Nanobody mutants against a Neisseria DUF6984 family protein

Target, a DUF6984 family protein from Neisseria (possibly a single domain of it): MAHPRPLDEREQRLLAILTARIFPPYRHSNFRHCGLVLPLDDGGMGSLRFVCPDAAAEETGGILPVAEYQADDSDGIPVLATLYALSDGSLYEIGIWKADFQAVRDFPP

Starting nanobody, numbered sequentially rather than by an antibody scheme: QVQLQESGGGLVQAGGSLRLSCATSTHLSNIGILAWFRQAPGKEREFVAVLFPTAGSTDYANSVKNRFTISRDNAKNTVYLQMNSLKPEDTAVYYCAAQLKRNFGTYTYSSDNWGQGTQVTVSS

All structures and outcomes here were computed, not measured, with each effect judged by comparing predicted interfaces.

1. The mutation p.Asp112Val changed a CDR3 residue that lay against the target's Phe101. The mutant was predicted to bind better than the starting nanobody and became the parent. Valine kept the contact, although the binder's Trp114 lost its own with the same ring. A nonpolar side chain probably suited this aromatic neighbor better than a carboxylate, which is costly to shield from water.

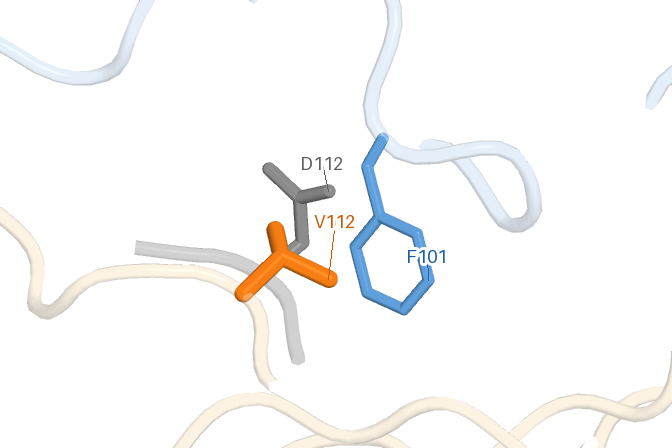
The p.Asp112Val site beside target Phe101, with the old side chain in gray, the new one in orange and target residues in blue. Each close-up shows one of several predicted models, with close polar atoms joined by dashes; the text counts only contacts that most of the models share.

2. In CDR3, p.Tyr107Glu replaced a ring that rested on the target's Leu40 and Arg49, at a position whose backbone hydrogen-bonded to that of target Asp41. It underperformed the parent in silico and was dropped. Glutamate formed a salt bridge with Arg49, but the packing and the backbone pairing disappeared, and the ion pair apparently could not make up for them.

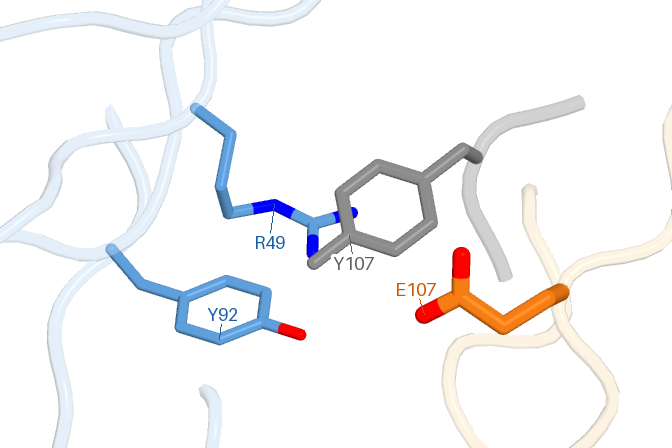
The p.Tyr107Glu site with target Arg49 and Tyr92, the old binder superimposed on the new pose.

3. The CDR3 glutamine changed by p.Gln99Lys touched the target's Trp97 and Phe101. By the model, the mutant was about as likely to bind as the parent, which stayed in place. Lysine touched the same rings, and the binder's Ala35 came into contact with Phe101. Adding a positive charge here seemed to offer little by itself.

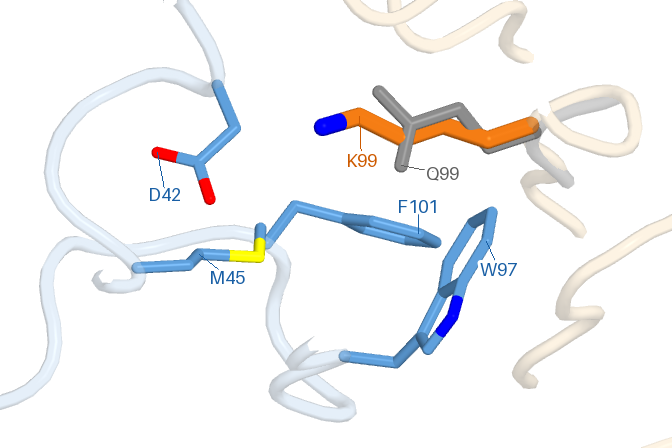
The p.Gln99Lys site with target Asp42, Met45, Trp97 and Phe101.

4. The double mutant p.Phe52Leu/p.Tyr107Arg altered CDR2, where Phe52 sat on the target's Leu80, and CDR3, where Tyr107 met target Leu40, Arg49 and the Asp41 backbone. The pair was computed to be highly unfavorable and was discarded. The model could not place the binder reliably, so no new contacts could be read. Lost aromatic packing or repulsion from Arg49 might have contributed, but the two mutations could not be separated.

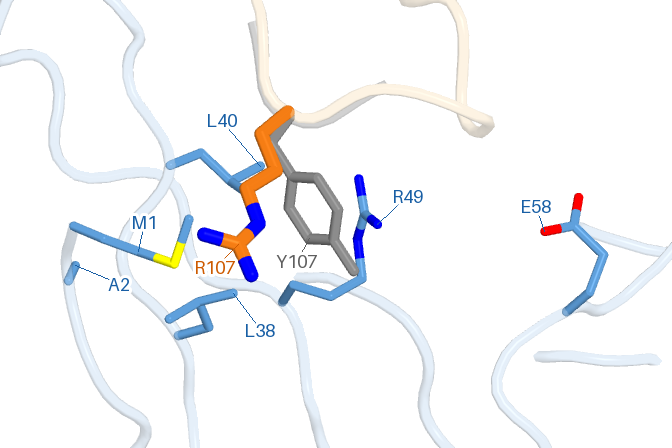
The p.Tyr107Arg site with target Met1, Ala2, Leu38, Leu40, Arg49 and Glu58.

5. With p.Val112Ala, the binder's side chain against target Phe101 was shortened. Predicted binding was essentially unchanged, and valine was retained. Alanine still reached the ring, and the binder's Trp114 regained its contact there. This suggested that the earlier gain came more from removing aspartate than from valine's particular shape.

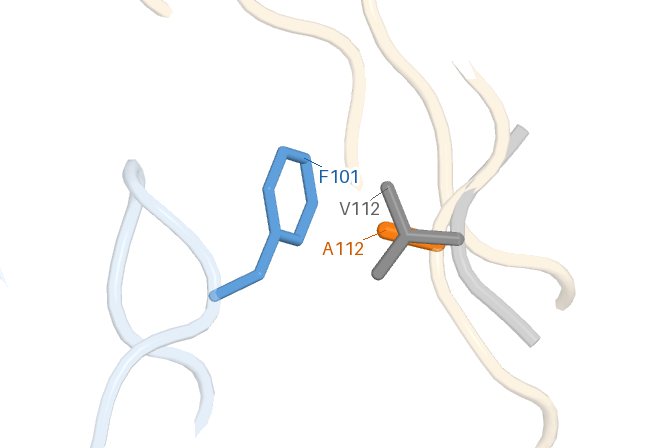
The p.Val112Ala site beside target Phe101.

6. The mutation p.Gln99Arg returned to the glutamine lying against the target's Trp97 and Phe101. This mutant outperformed the parent in silico and replaced it. Arginine touched only Trp97. Further along CDR3, the backbone of Gly105 gained a hydrogen bond to target Tyr92, while that of Phe104 lost its bonds to target Arg49 and Tyr92. Since lysine had made no difference, the flat guanidinium group, which suits tryptophan rings, or the adjustment of the loop probably mattered more than charge alone.

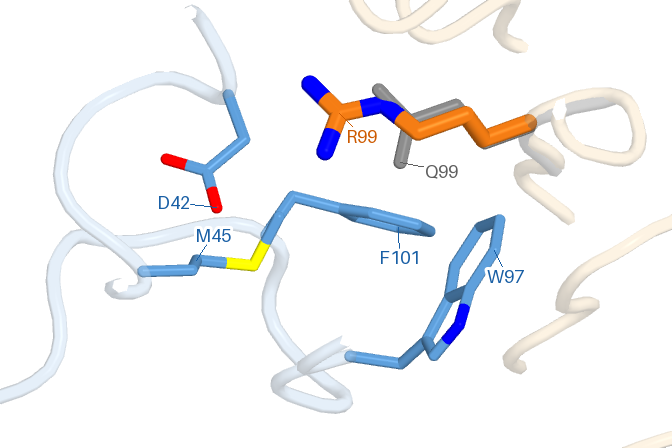
The p.Gln99Arg site with target Asp42, Met45, Trp97 and Phe101.

7. In CDR2, p.Asp59Phe removed an aspartate that hydrogen-bonded to the target's Gln70, touched Pro78 and sat near the like-charged Asp72. The mutant was much less likely to bind, by the model, and was set aside. Phenylalanine lay against Gln70 and Pro78 but could not form the hydrogen bond. Losing that bond, or putting a bulky ring at a polar site, apparently outweighed any relief of charge repulsion.

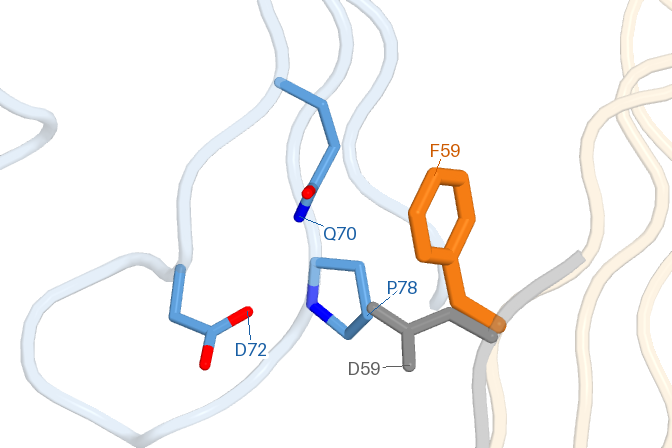
The p.Asp59Phe site with target Gln70, Asp72 and Pro78.

8. Two CDR3 residues changed in p.Arg102Ile/p.Tyr109Ser. Arg102 had formed a salt bridge with the target's Glu93 and leaned on Trp97, close to the like-charged Arg49. Tyr109 had touched target Leu40, Asp42, Met45, Ser47 and Trp97, hydrogen-bonding to Ser47 and pairing backbones with Asp41. The mutant was predicted to bind far worse, and the parent was kept. Ile102 met target Leu40 and Glu93 without a salt bridge, and Ser109 only grazed Gly43. The binder's Thr54 reached target Pro65, but Phe104 left target Tyr84 and Glu93, and Gly105 lost its bond to Tyr92. Much of the loop's hold seemed to have gone, though neither mutation could be singled out.

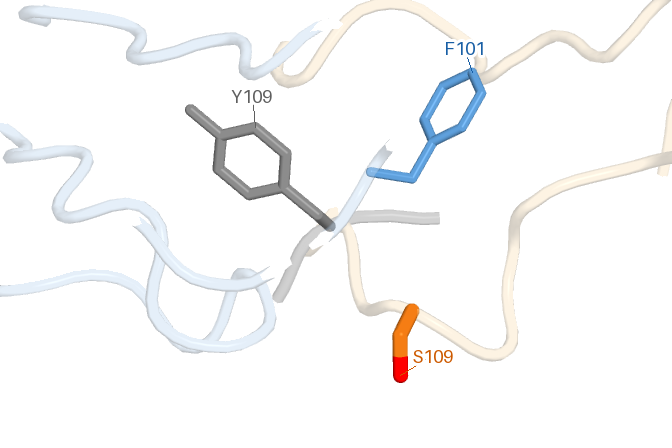
The p.Tyr109Ser site with target Phe101, the old binder superimposed on the new pose.

9. The single mutation p.Arg102Tyr replaced the same arginine, the partner of target Glu93 and Trp97. It underperformed the parent by a wide margin in silico and was not kept. Tyrosine fitted against the target's Ser47, Glu93, Gly95 and Trp97, and hydrogen-bonded to Ser47 and the Ile96 backbone. Despite these contacts it lacked the salt bridge, as isoleucine had, which pointed to the charge pairing with Glu93 as the important feature.

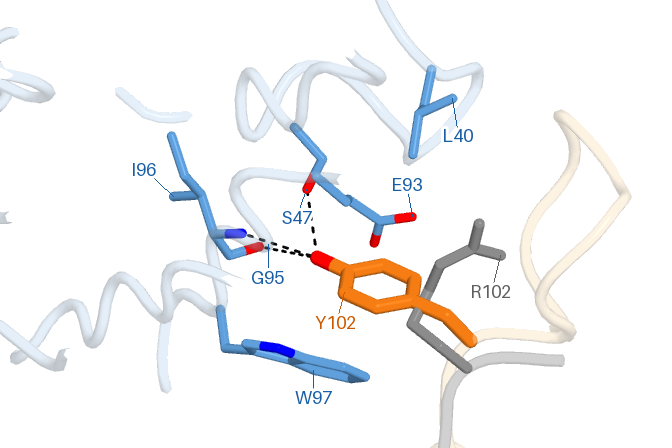
The p.Arg102Tyr site with target Leu40, Ser47, Glu93, Gly95, Ile96 and Trp97.

10. With p.Phe52Val, the CDR2 ring on the target's Leu80 gave way to a small branched side chain. The change was computed to be strongly unfavorable and was dropped. Valine hardly reached Leu80, and the binder's Phe47, Val50 and Ala97 lost contact with target Ile77, Pro78 and Phe101, respectively. Hydrogen bonds appeared from binder Ser57 to target Glu68 and from Tyr109 to Glu93, and Arg99 touched Phe101. These apparently did not compensate for a loosened hydrophobic patch.

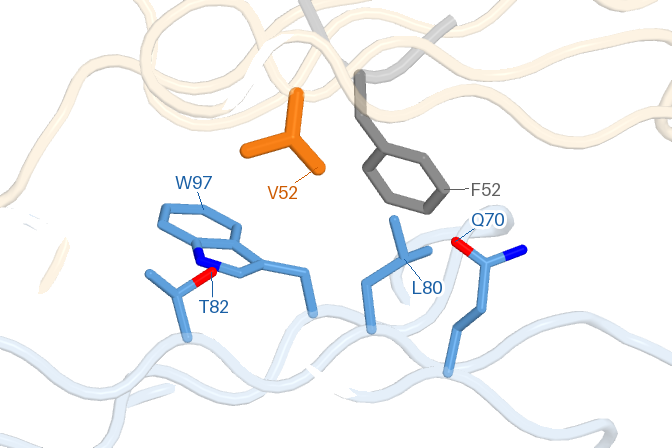
The p.Phe52Val site with target Gln70, Leu80, Thr82 and Trp97.

11. The mutant p.Arg99Glu/p.Tyr107Leu reversed the charge beside the target's Trp97 and replaced the ring that touched target Met1, Leu38, Leu40 and Arg49. By the model it was far less likely to bind, so the parent stood. Glu99 touched Phe101 instead of Trp97. Leu107 kept Leu40, Arg49 and the backbone pairing with Asp41, but not Met1 or Leu38. The binder's Arg102 also left Trp97, and Gly105 lost its bond to target Tyr92. Reduced cover of Trp97 and a smaller side chain at 107 were both plausible causes.

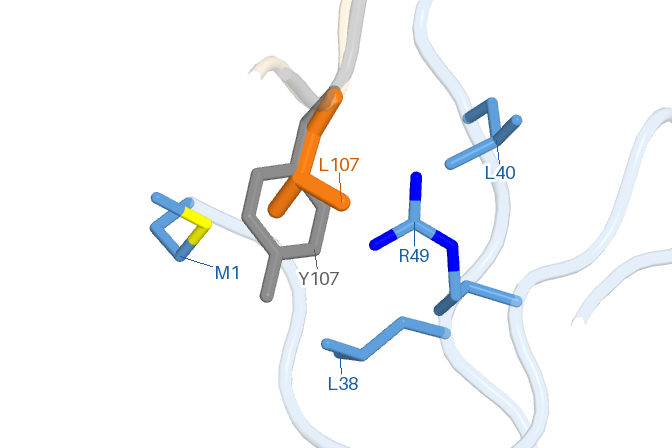
The p.Tyr107Leu site with target Met1, Leu38, Leu40 and Arg49.

12. The mutation p.Val112Asp put the original aspartate in place of the valine against target Phe101, now with Arg99 present in the binder. Predicted binding was much worse, and valine stayed. Aspartate still touched Phe101, and the binder's Arg99 and Trp114 joined it, but Phe37 lost that ring and Arg102 lost target Trp97. Taken with the valine and alanine results, this again suggested that a carboxylate was poorly tolerated here.

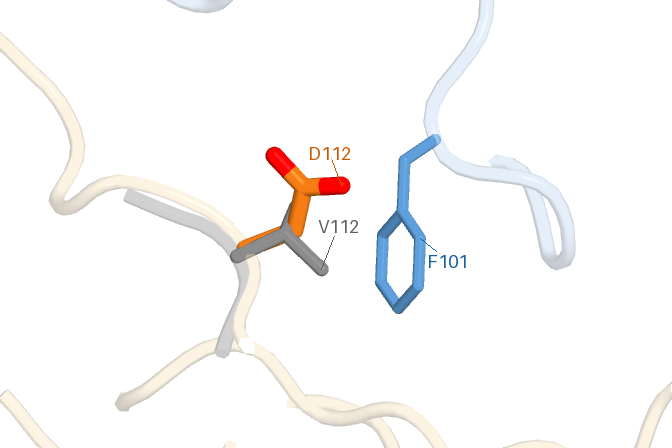
The p.Val112Asp site beside target Phe101.

13. In p.Phe52Ile, the binder's phenylalanine on target Leu80 became a larger aliphatic residue than the valine tried earlier. The mutant fell far below the parent in silico and was discarded. Its placement on the target was too uncertain for contacts to be assigned. Together with valine, it suggested that hydrophobicity was not enough and that the ring's reach or flat shape was needed.

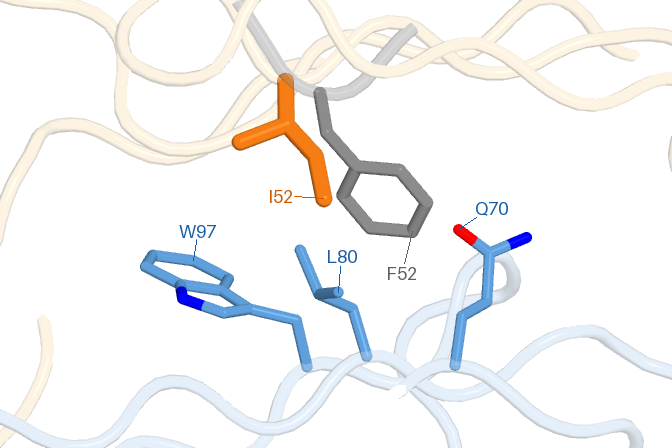
The p.Phe52Ile site with target Gln70, Leu80 and Trp97.

14. The pair p.Ser57Lys/p.Leu100Arg changed two lightly engaged residues: Ser57 in CDR2 brushed the target's Gln70, and Leu100 in CDR3 brushed Trp97. The mutant was more likely to bind, by the model, and became the new parent. Lys57 formed a salt bridge with target Glu68, while Arg100 remained only marginally in touch with Trp97. The salt bridge was the most visible explanation, but neither mutation was tested alone, so the gain belonged to the pair.

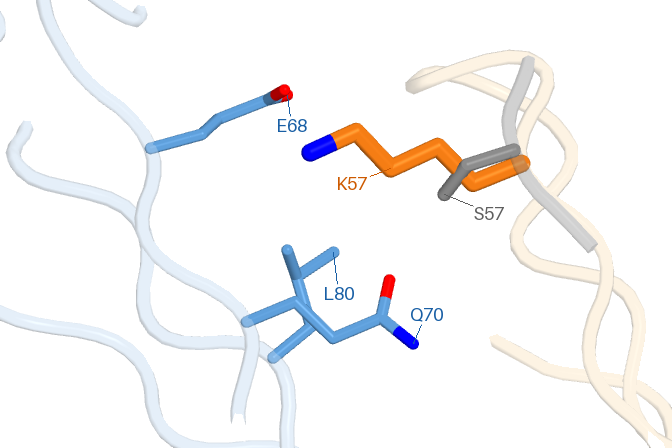
The p.Ser57Lys site with target Glu68, Gln70 and Leu80.

15. The mutation p.Tyr109Asn removed the CDR3 ring that touched the target's Asp42, Met45, Ser47 and Trp97 and hydrogen-bonded to Ser47. It was computed to be unfavorable and was not carried forward. Asparagine kept the Asp42 contact and the backbone pairing with target Asp41 but lost the rest. The binder's Ile33 and Phe52 gained contacts with target Ala99 and Trp97, respectively. Asparagine was probably too short to fill the space that tyrosine had occupied.

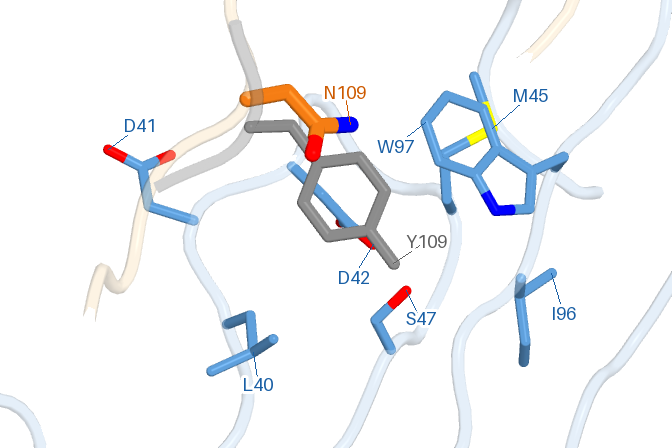
The p.Tyr109Asn site with target Leu40, Asp41, Asp42, Met45, Ser47, Ile96 and Trp97.

16. In CDR1, p.Gly32Val added a side chain where glycine had only skimmed the target's Trp97. The mutant was predicted to bind far worse and was dropped. Valine did lie against Trp97, and the binder's Arg99 reached target Phe101. However, Arg102 lost Trp97, Ala35 lost Phe101, and the salt bridge from Lys57 to target Glu68 broke. The added bulk may have displaced its neighbors, or the loop may have needed a backbone shape that glycine adopts more easily.

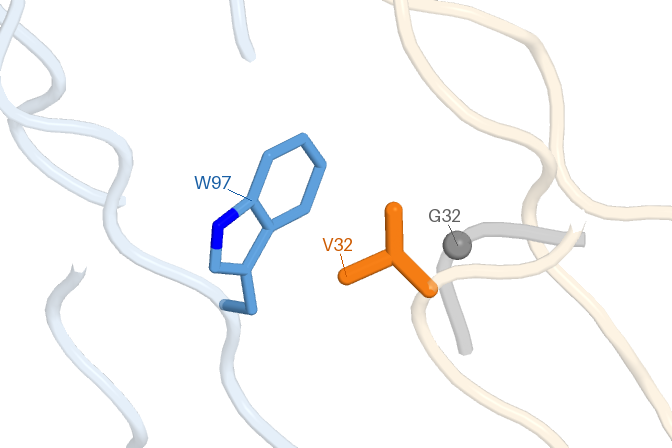
The p.Gly32Val site beside target Trp97.

17. The mutant p.Tyr107Gly/p.Tyr109Ile replaced two CDR3 tyrosines that paired backbones with the target's Asp41. Tyr107 had also covered target Leu38, Leu40 and Arg49, and Tyr109 had covered Asp42, Met45, Ser47 and Trp97. It underperformed heavily in silico, and the parent was retained. Gly107 made no lasting contact, and Ile109 touched only Asp42. The binder's Gly105, Thr106 and Thr108 lost target Tyr92, Arg49 and Asp41, respectively, while Ile33 gained Ala99. Without the two rings, this stretch of the loop seemed to come away from the target.

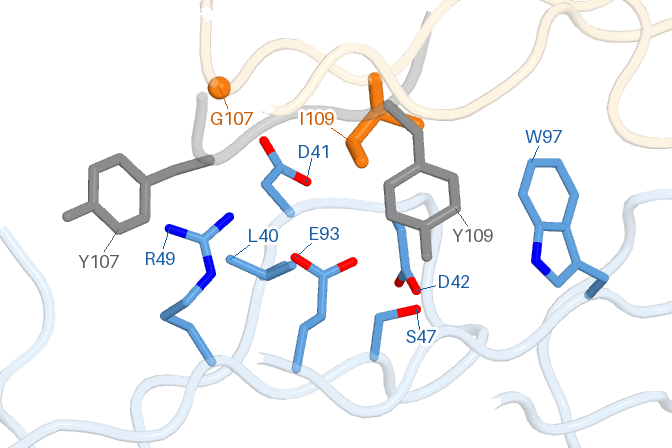
The p.Tyr107Gly/p.Tyr109Ile sites with target Leu40, Asp41, Asp42, Ser47, Arg49, Glu93 and Trp97.

The best design overall was mutant 14, which carried p.Ser57Lys/p.Gln99Arg/p.Leu100Arg/p.Asp112Val. It was predicted to bind far better than the starting nanobody, and its interface was modelled with confidence.

Final nanobody: QVQLQESGGGLVQAGGSLRLSCATSTHLSNIGILAWFRQAPGKEREFVAVLFPTAGKTDYANSVKNRFTISRDNAKNTVYLQMNSLKPEDTAVYYCAARRKRNFGTYTYSSVNWGQGTQVTVSS

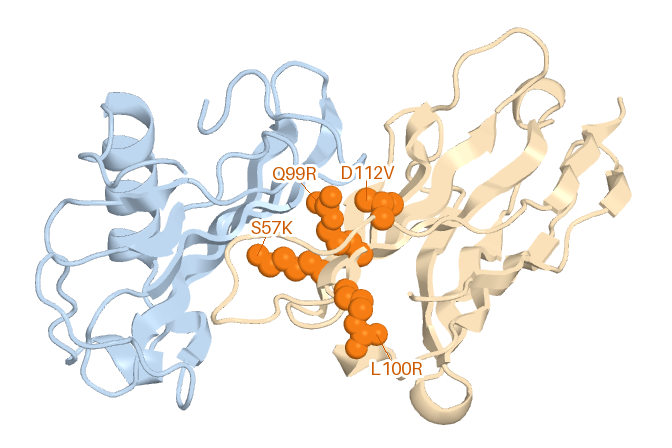
The whole final complex, with the target in pale blue, the binder in pale orange and the side chains that differ from the start as orange spheres.

Overall, the predictions favored aromatic side chains at three binder positions: Phe52 on the target's Leu80, Tyr107 over Leu38, Leu40 and Arg49, and Tyr109 between Asp42, Met45, Ser47 and Trp97, with both tyrosines pairing backbones with Asp41. Around the target's Trp97 and Phe101, they favored arginine at binder position 99, glycine at 32 and a small nonpolar residue, valine or alanine, at 112. The preferred polar partners were Arg102 for target Glu93 and Asp59 for target Gln70, along with Lys57 for target Glu68, which was tested only together with Arg100. The binder's Ile33, Phe37, Phe47, Val50 and Phe104 also supplied nonpolar contacts but were never varied. The predictions argued against aspartate at 112, added bulk at 32, nonaromatic residues at 52, 107 or 109, and trading the polar bonds at 59 or 102 for extra packing.